Q: The target is a bacterial phosphoribosyl-ATP diphosphatase.

Target sequence: MKKRLAAVKQFHTSFKLGISDDPIASLGDQKNRLRYELMKEENEEYLEAANNGDLTEVADALGDMLYVLCGTIIEHGLEHKIEAIFDEIQQSNMSKLDENGNPIYNKMGKVIKGPAYVKPNIAKALRD

Starting minibinder: DEEDFTPEERRDISVFKETGGKSKSIRRLAFFGLRRSRAEATSPETRARLQLMIEYLKENYGQ

Folding the sequences together gives this model.
């Protein structure tokens, strides 16, 4: 993860895109919209590529999503926190499983939270 | 035409080629940054250099 963020940070330096040392919730209306639109566009390109069975374009779309995501992380000042944030989410997701490591389903076939469920503590990850 | 750019500017063109050459989204980010820098520039010389870069990249790589 760190190598990808460093590469995208170089791009932000070259083109004077935002880099924040501190976590911030908003980039301002214009950049918030731009970041949303870029992610939406790559997600649409992914779906088209997957439906067309075009592996090269699937890889391109996923790579571009990752690139845009890394830039968004950098602009929000989360570069040094994103791994801890991910770990909180991963730990929480895996805590949804039963004692044998299996998903728990209701009678409608939907995955539900198990007895060991732990809510992710994103606020802690942001502080650290 | 790249000969008209400084070494720092040529490095930025190279980064553009390596990261955004084929990707529409990444090119949009680069142009957003350049256009914002041009709009915020207080020196006519800096504004002219940024305009030259923007026009070069548009002509050779599209928007």

A: All structures and outcomes here are computed predictions, and none is confirmed by experiment.

Q: What does F32Y do to the binder in the first trial?

A: It is predicted to be neutral. On the binder's second helix, either ring lies against target Q30, K31 and L34, and the added hydroxyl finds no new partner. The starting design remains the reference, the best design so far, on which each trial is built and judged.

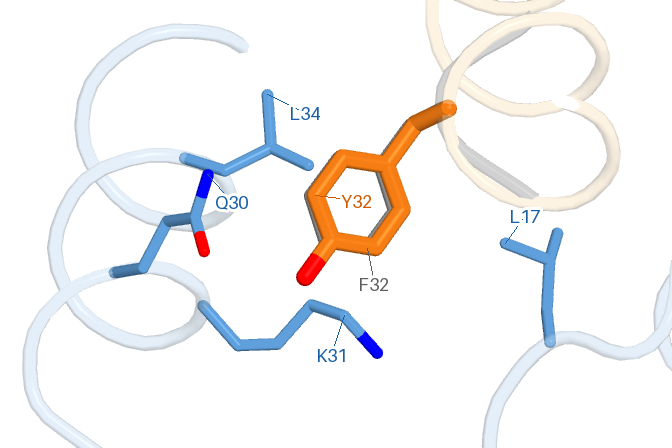
F32Y near target L17, Q30, K31 and L34, with the old side chain gray, the new one orange and target residues blue. Throughout, dashed lines are the polar contacts of just the one model drawn; the description keeps to bonds found in a majority of the models.

Q: What about A30T/R36W?

A: This pair is expected to hurt and is dropped. In the reference's second helix, A30 fits against target F11 and F15, while R36 hydrogen-bonds to the backbone of target K16. The variant cannot be placed reliably on the target, so its contacts are unknown. Either bulkier side chain might crowd the interface, but the trial does not separate them.

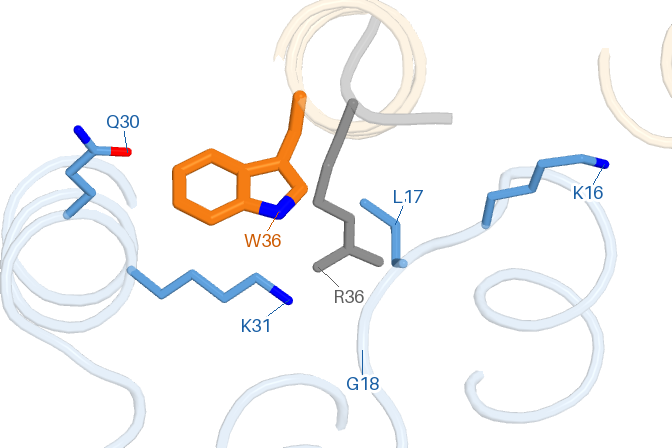
R36W near target K16, L17, Q30 and K31.

Q: How does F16Y/F32R fare?

A: Predicted affinity is about the same, so the reference stays. Y16, on the binder's first helix, keeps the phenylalanine's contact with target F15. Binder R32 retains target L34 but leaves Q30 and K31. Elsewhere, binder V15 gains target Q10, binder S25 and R28 lose some packing, and R28 loses its salt bridge to target E37, with little net effect.

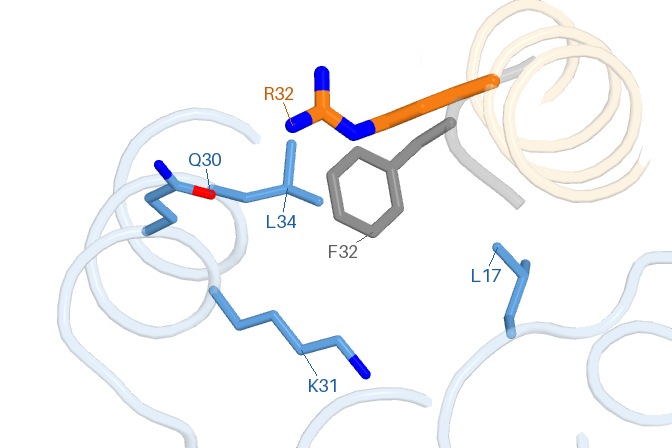
F32R near target L17, Q30, K31 and L34.

Q: And R36E/S37A?

A: These second-helix edits are predicted to stabilize the complex, and both enter the reference. Binder R36 bonds to the target K16 backbone but sits near the like charge of target K31, whereas E36 only grazes target Q30. Binder A37 rests against target K16, which serine hardly reaches. Relief of repulsion or better packing could be responsible. Neither edit is isolated, and the earlier pair containing R36W shows that removing the charge does not guarantee a gain.

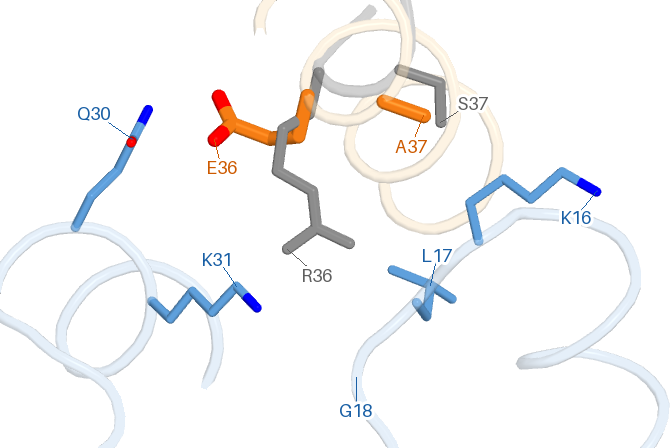
R36E/S37A near target K16, L17, Q30 and K31.

Q: What happens with S23R?

A: It is predicted to be deleterious and is not kept. Binder S23, in a loop, hydrogen-bonds to target D64. Arginine lies against D64 and forms salt bridges with both it and target D60. Those contacts look favorable and do not explain the loss, though a long side chain may be awkward to fit here.

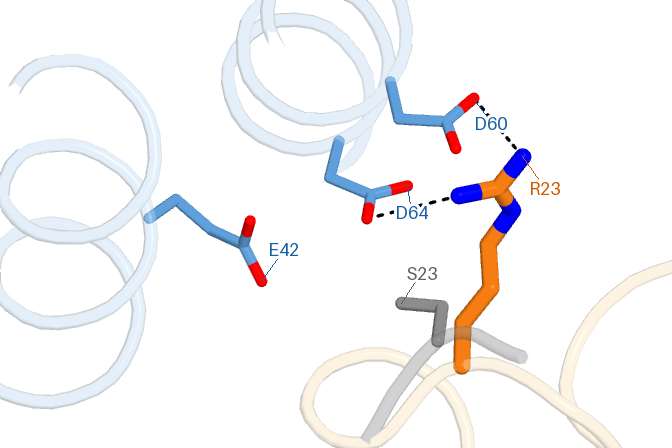
S23R near target E42, D60 and D64.

Q: What is the effect of E8Q?

A: The edit is expected neither to help nor to hurt, leaving the reference unchanged. This first-helix position makes no lasting contact with the target as either glutamate or glutamine.

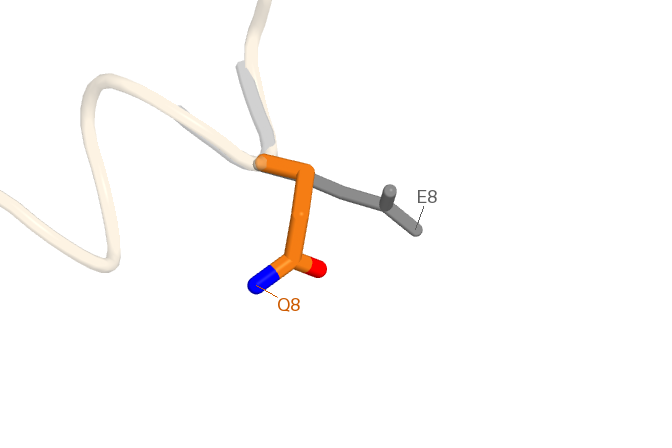
E8Q, with no target residue close enough to draw.

Q: How about I26L?

A: It is expected to enhance affinity and is carried forward. Both side chains sit on the second helix against target F11 and Y67, and binder A30 actually loses its contact with F11. The contacts alone do not account for the gain. Leucine branches farther from the backbone and generally suits helices better, so it may settle more comfortably against the aromatic rings.

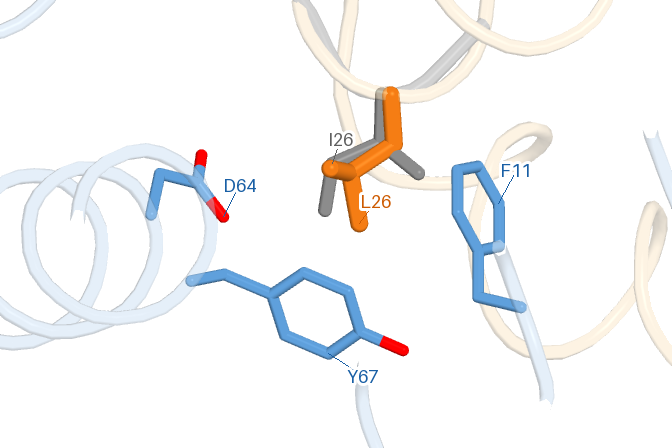
I26L near target F11, D64 and Y67.

Q: What does S25H/L26I do?

A: The combination is predicted to destabilize the complex, so the reference keeps S25 and L26. On the second helix, serine hydrogen-bonds to target E42. Histidine bonds instead to target E41 and E45 while touching L38 and E42. Binder I26 still meets target F11 and Y67, but binder L29 loses F11. New contacts from binder T19 to target Y67 and from binder K24 to target E45 apparently do not compensate. This trial alone cannot divide the blame.

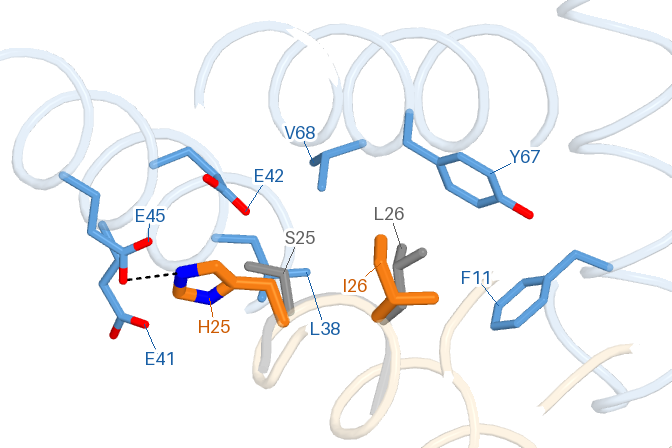
S25H/L26I near target F11, E41, E42, E45 and Y67.

Q: And S25R by itself?

A: It is expected to reduce affinity and is set aside. Arginine trades serine's hydrogen bond to target E42 for salt bridges with target E41, E42 and E45, plus packing against L38. Binder A30 also regains target F11. As at binder position 23, complementary charge is not enough, which suggests that a small hydrogen-bonding group fits this acidic patch better.

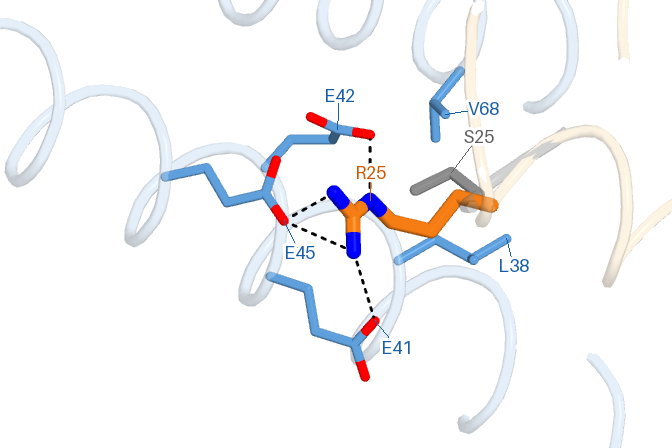
S25R near target L38, E41, E42 and E45.

Q: What comes of V15L?

A: This edit is predicted to be beneficial, and L15 joins the reference. From the first helix, both valine and leucine contact target F11 and F15. Since the partners are unchanged, a plausible reading is that leucine's longer reach fills the space beside the rings better, or that it steadies the helix.

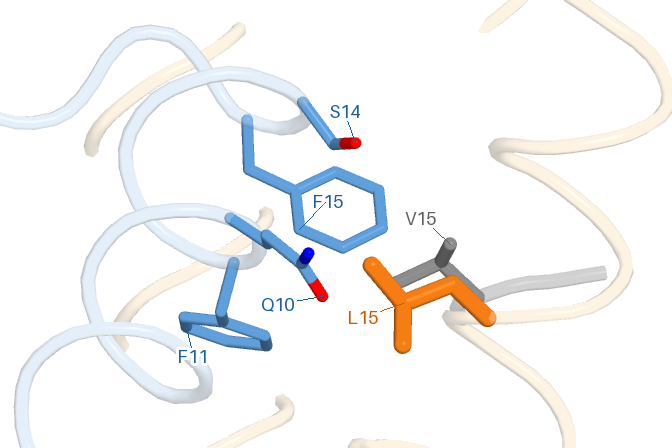
V15L near target Q10, F11, S14 and F15.

Q: What does L26I do on its own?

A: It is expected to hurt, so L26 stays. Isoleucine keeps target F11 and Y67, and binder D12 picks up target F15, but binder L29 again loses target F11. Branching at position 26 may therefore affect how a neighbor seats itself. This edit could also explain part of the loss with S25H/L26I.

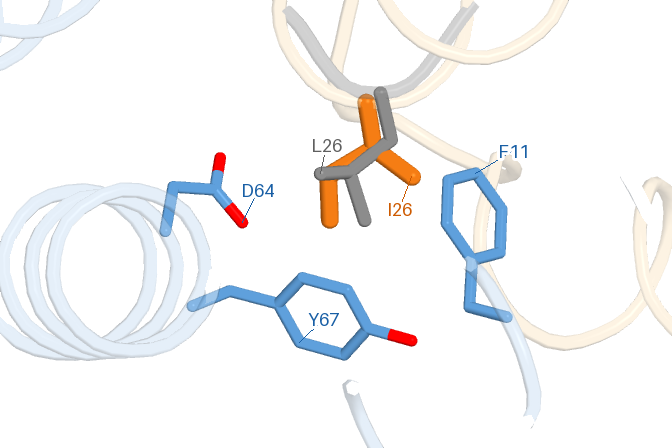
L26I near target F11, D64 and Y67.

Q: How does G20A compare?

A: It is predicted to be neutral and is not adopted. This first-helix glycine has no persistent target contact, and alanine just brushes target F11. Binder L15 and L29 both lose F11, so losing those contacts does not always carry a predicted cost.

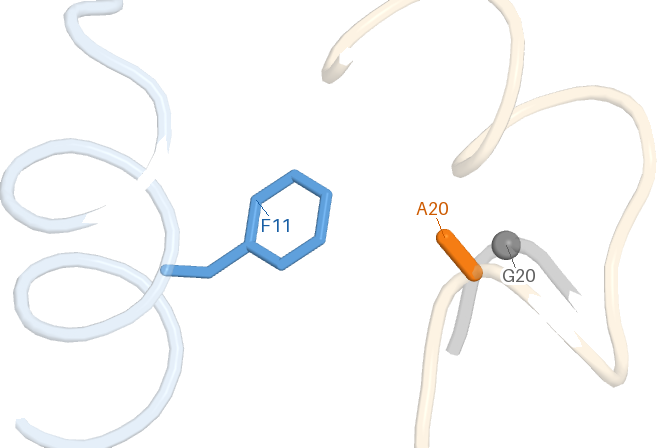
G20A near target F11.

Q: What about K24A/Q51T?

A: Affinity is expected to hold about level, and the reference stands. Binder K24, on the second helix, pairs with target E41 in the starting design but has no regular partner in the current reference, and neither does alanine. Position 51, on the third helix, stays off the interface with either residue. Binder L15 loses target F11 without evident penalty.

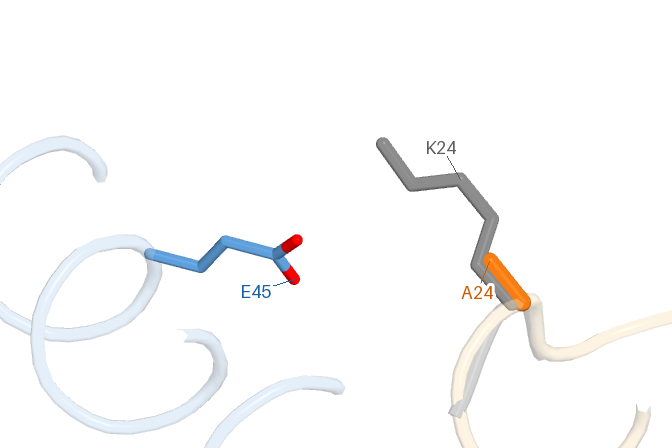
K24A near target E45.

Q: What does E8Q do in the current reference?

A: Once more it is predicted to be neutral, and E8 is retained. Glutamine now skims target S14, where glutamate makes no consistent contact, but so light a touch seems unimportant.

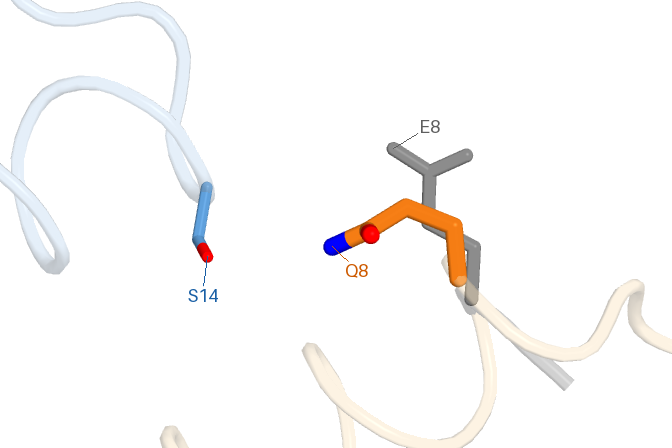
E8Q near target S14.

Q: And E3S?

A: The edit is predicted neither to stabilize nor to destabilize the complex, and it is left out. Binder position 3 lies in a loop, where neither side chain engages the target.

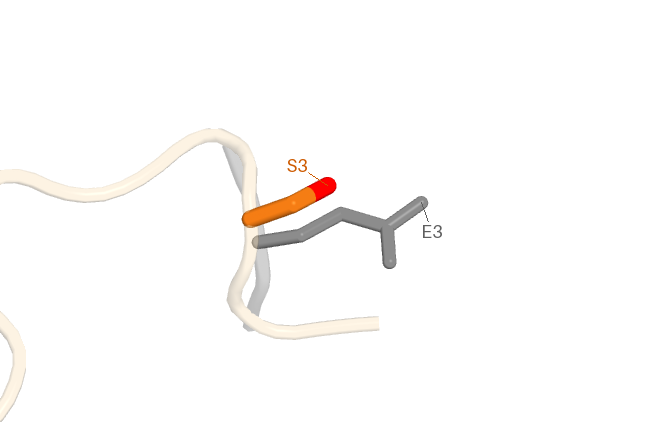
E3S, with no target residue near enough to show.

Q: What is the outcome of L29I?

A: It is predicted to be strongly deleterious, so the reference keeps leucine. From the second helix, L29 reaches target F11, L17, R35 and L38. Isoleucine exchanges target R35 for target L34, and binder L26 loses target F11. The two side chains are the same size and both nonpolar, which points to shape: branching next to the backbone may disturb the fit along this helix.

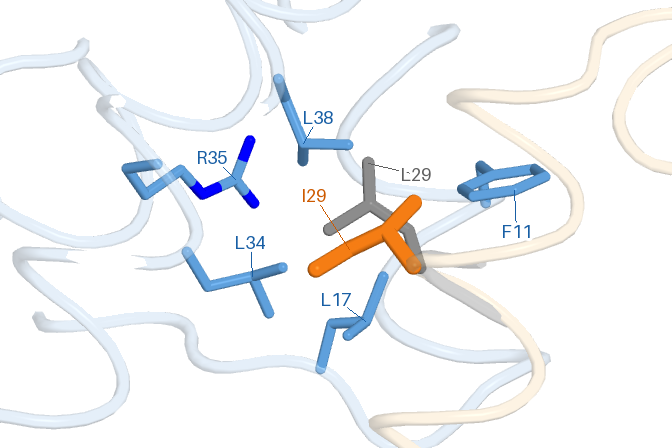
L29I near target F11, L17, L34, R35 and L38.

Q: How does T19P turn out?

A: It is expected to reduce affinity sharply and is discarded. Binder T19, in the first helix, leans on target F11. Proline holds no stable contact, and binder L15 and L29 also lose F11. Proline lacks a backbone amide hydrogen and restricts the chain, so it probably distorts the helix. That may matter more than the neighbors' lost contacts, which also disappear with the neutral G20A.

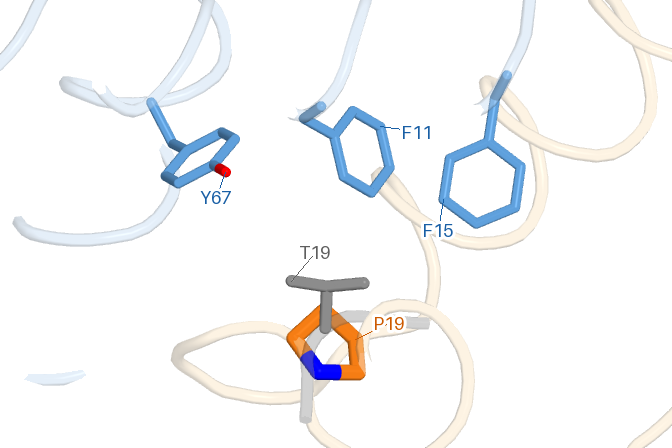
T19P near target F11, F15 and Y67.

Q: What about L34K in the binder?

A: It is predicted to destabilize the complex greatly and is not carried forward. Binder L34, on the second helix, nestles against target F15, and their backbones share a hydrogen bond. With lysine, no trustworthy bound arrangement emerges, so new contacts cannot be described. A likely cause is placing a charge where a nonpolar side chain covers an aromatic ring.

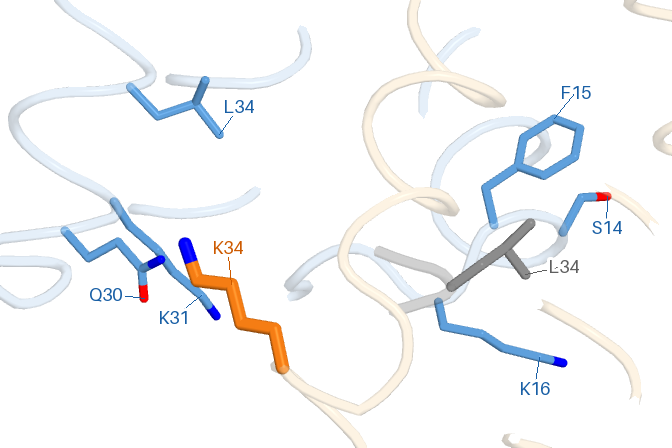
L34K, laid onto the reference's pose, near target S14, F15, K16 and K31.

Q: Which design is best overall?

A: The one carrying V15L/I26L/R36E/S37A. Together these edits are expected to enhance affinity greatly over the start, and the interface is predicted with confidence.

Final sequence: DEEDFTPEERRDISLFKETGGKSKSLRRLAFFGLREARAEATSPETRARLQLMIEYLKENYGQ

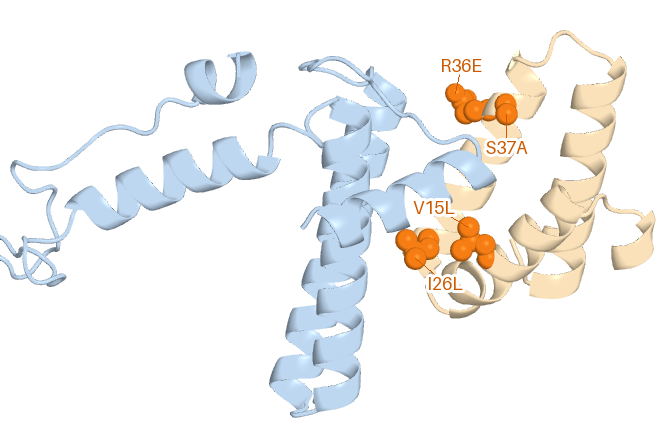
The whole final complex, with the target pale blue, the binder pale orange and side chains that differ from the start as orange spheres.

Q: What does this target want from a binder?

A: The predictions favor a well-fitted nonpolar surface over target F11 and F15, extending to L17, L38 and Y67. Binder L15, F16, T19, L26, L29, A30 and L34 supply it. Leucine is preferred to valine at binder position 15 and to isoleucine at 26 and especially 29.

Along the acidic patch, they favor binder S23 and S25, small hydrogen-bond donors to target D64 and E42. The best design also keeps binder R28 paired with target E37 and E41, and binder D12 bonded to target S14, though no trial edits either. Near target K16 and K31, binder E36 and A37 are favored as a pair. Binder position 32 is tolerant, and the edits tried at 3, 8, 20, 24 and 51 make little difference.

The predictions argue against arginine at binder 23 or 25 despite its added salt bridges, and against the bulkier A30T/R36W pair. Above all, they disfavor isoleucine at binder 29, proline at 19 and lysine at 34.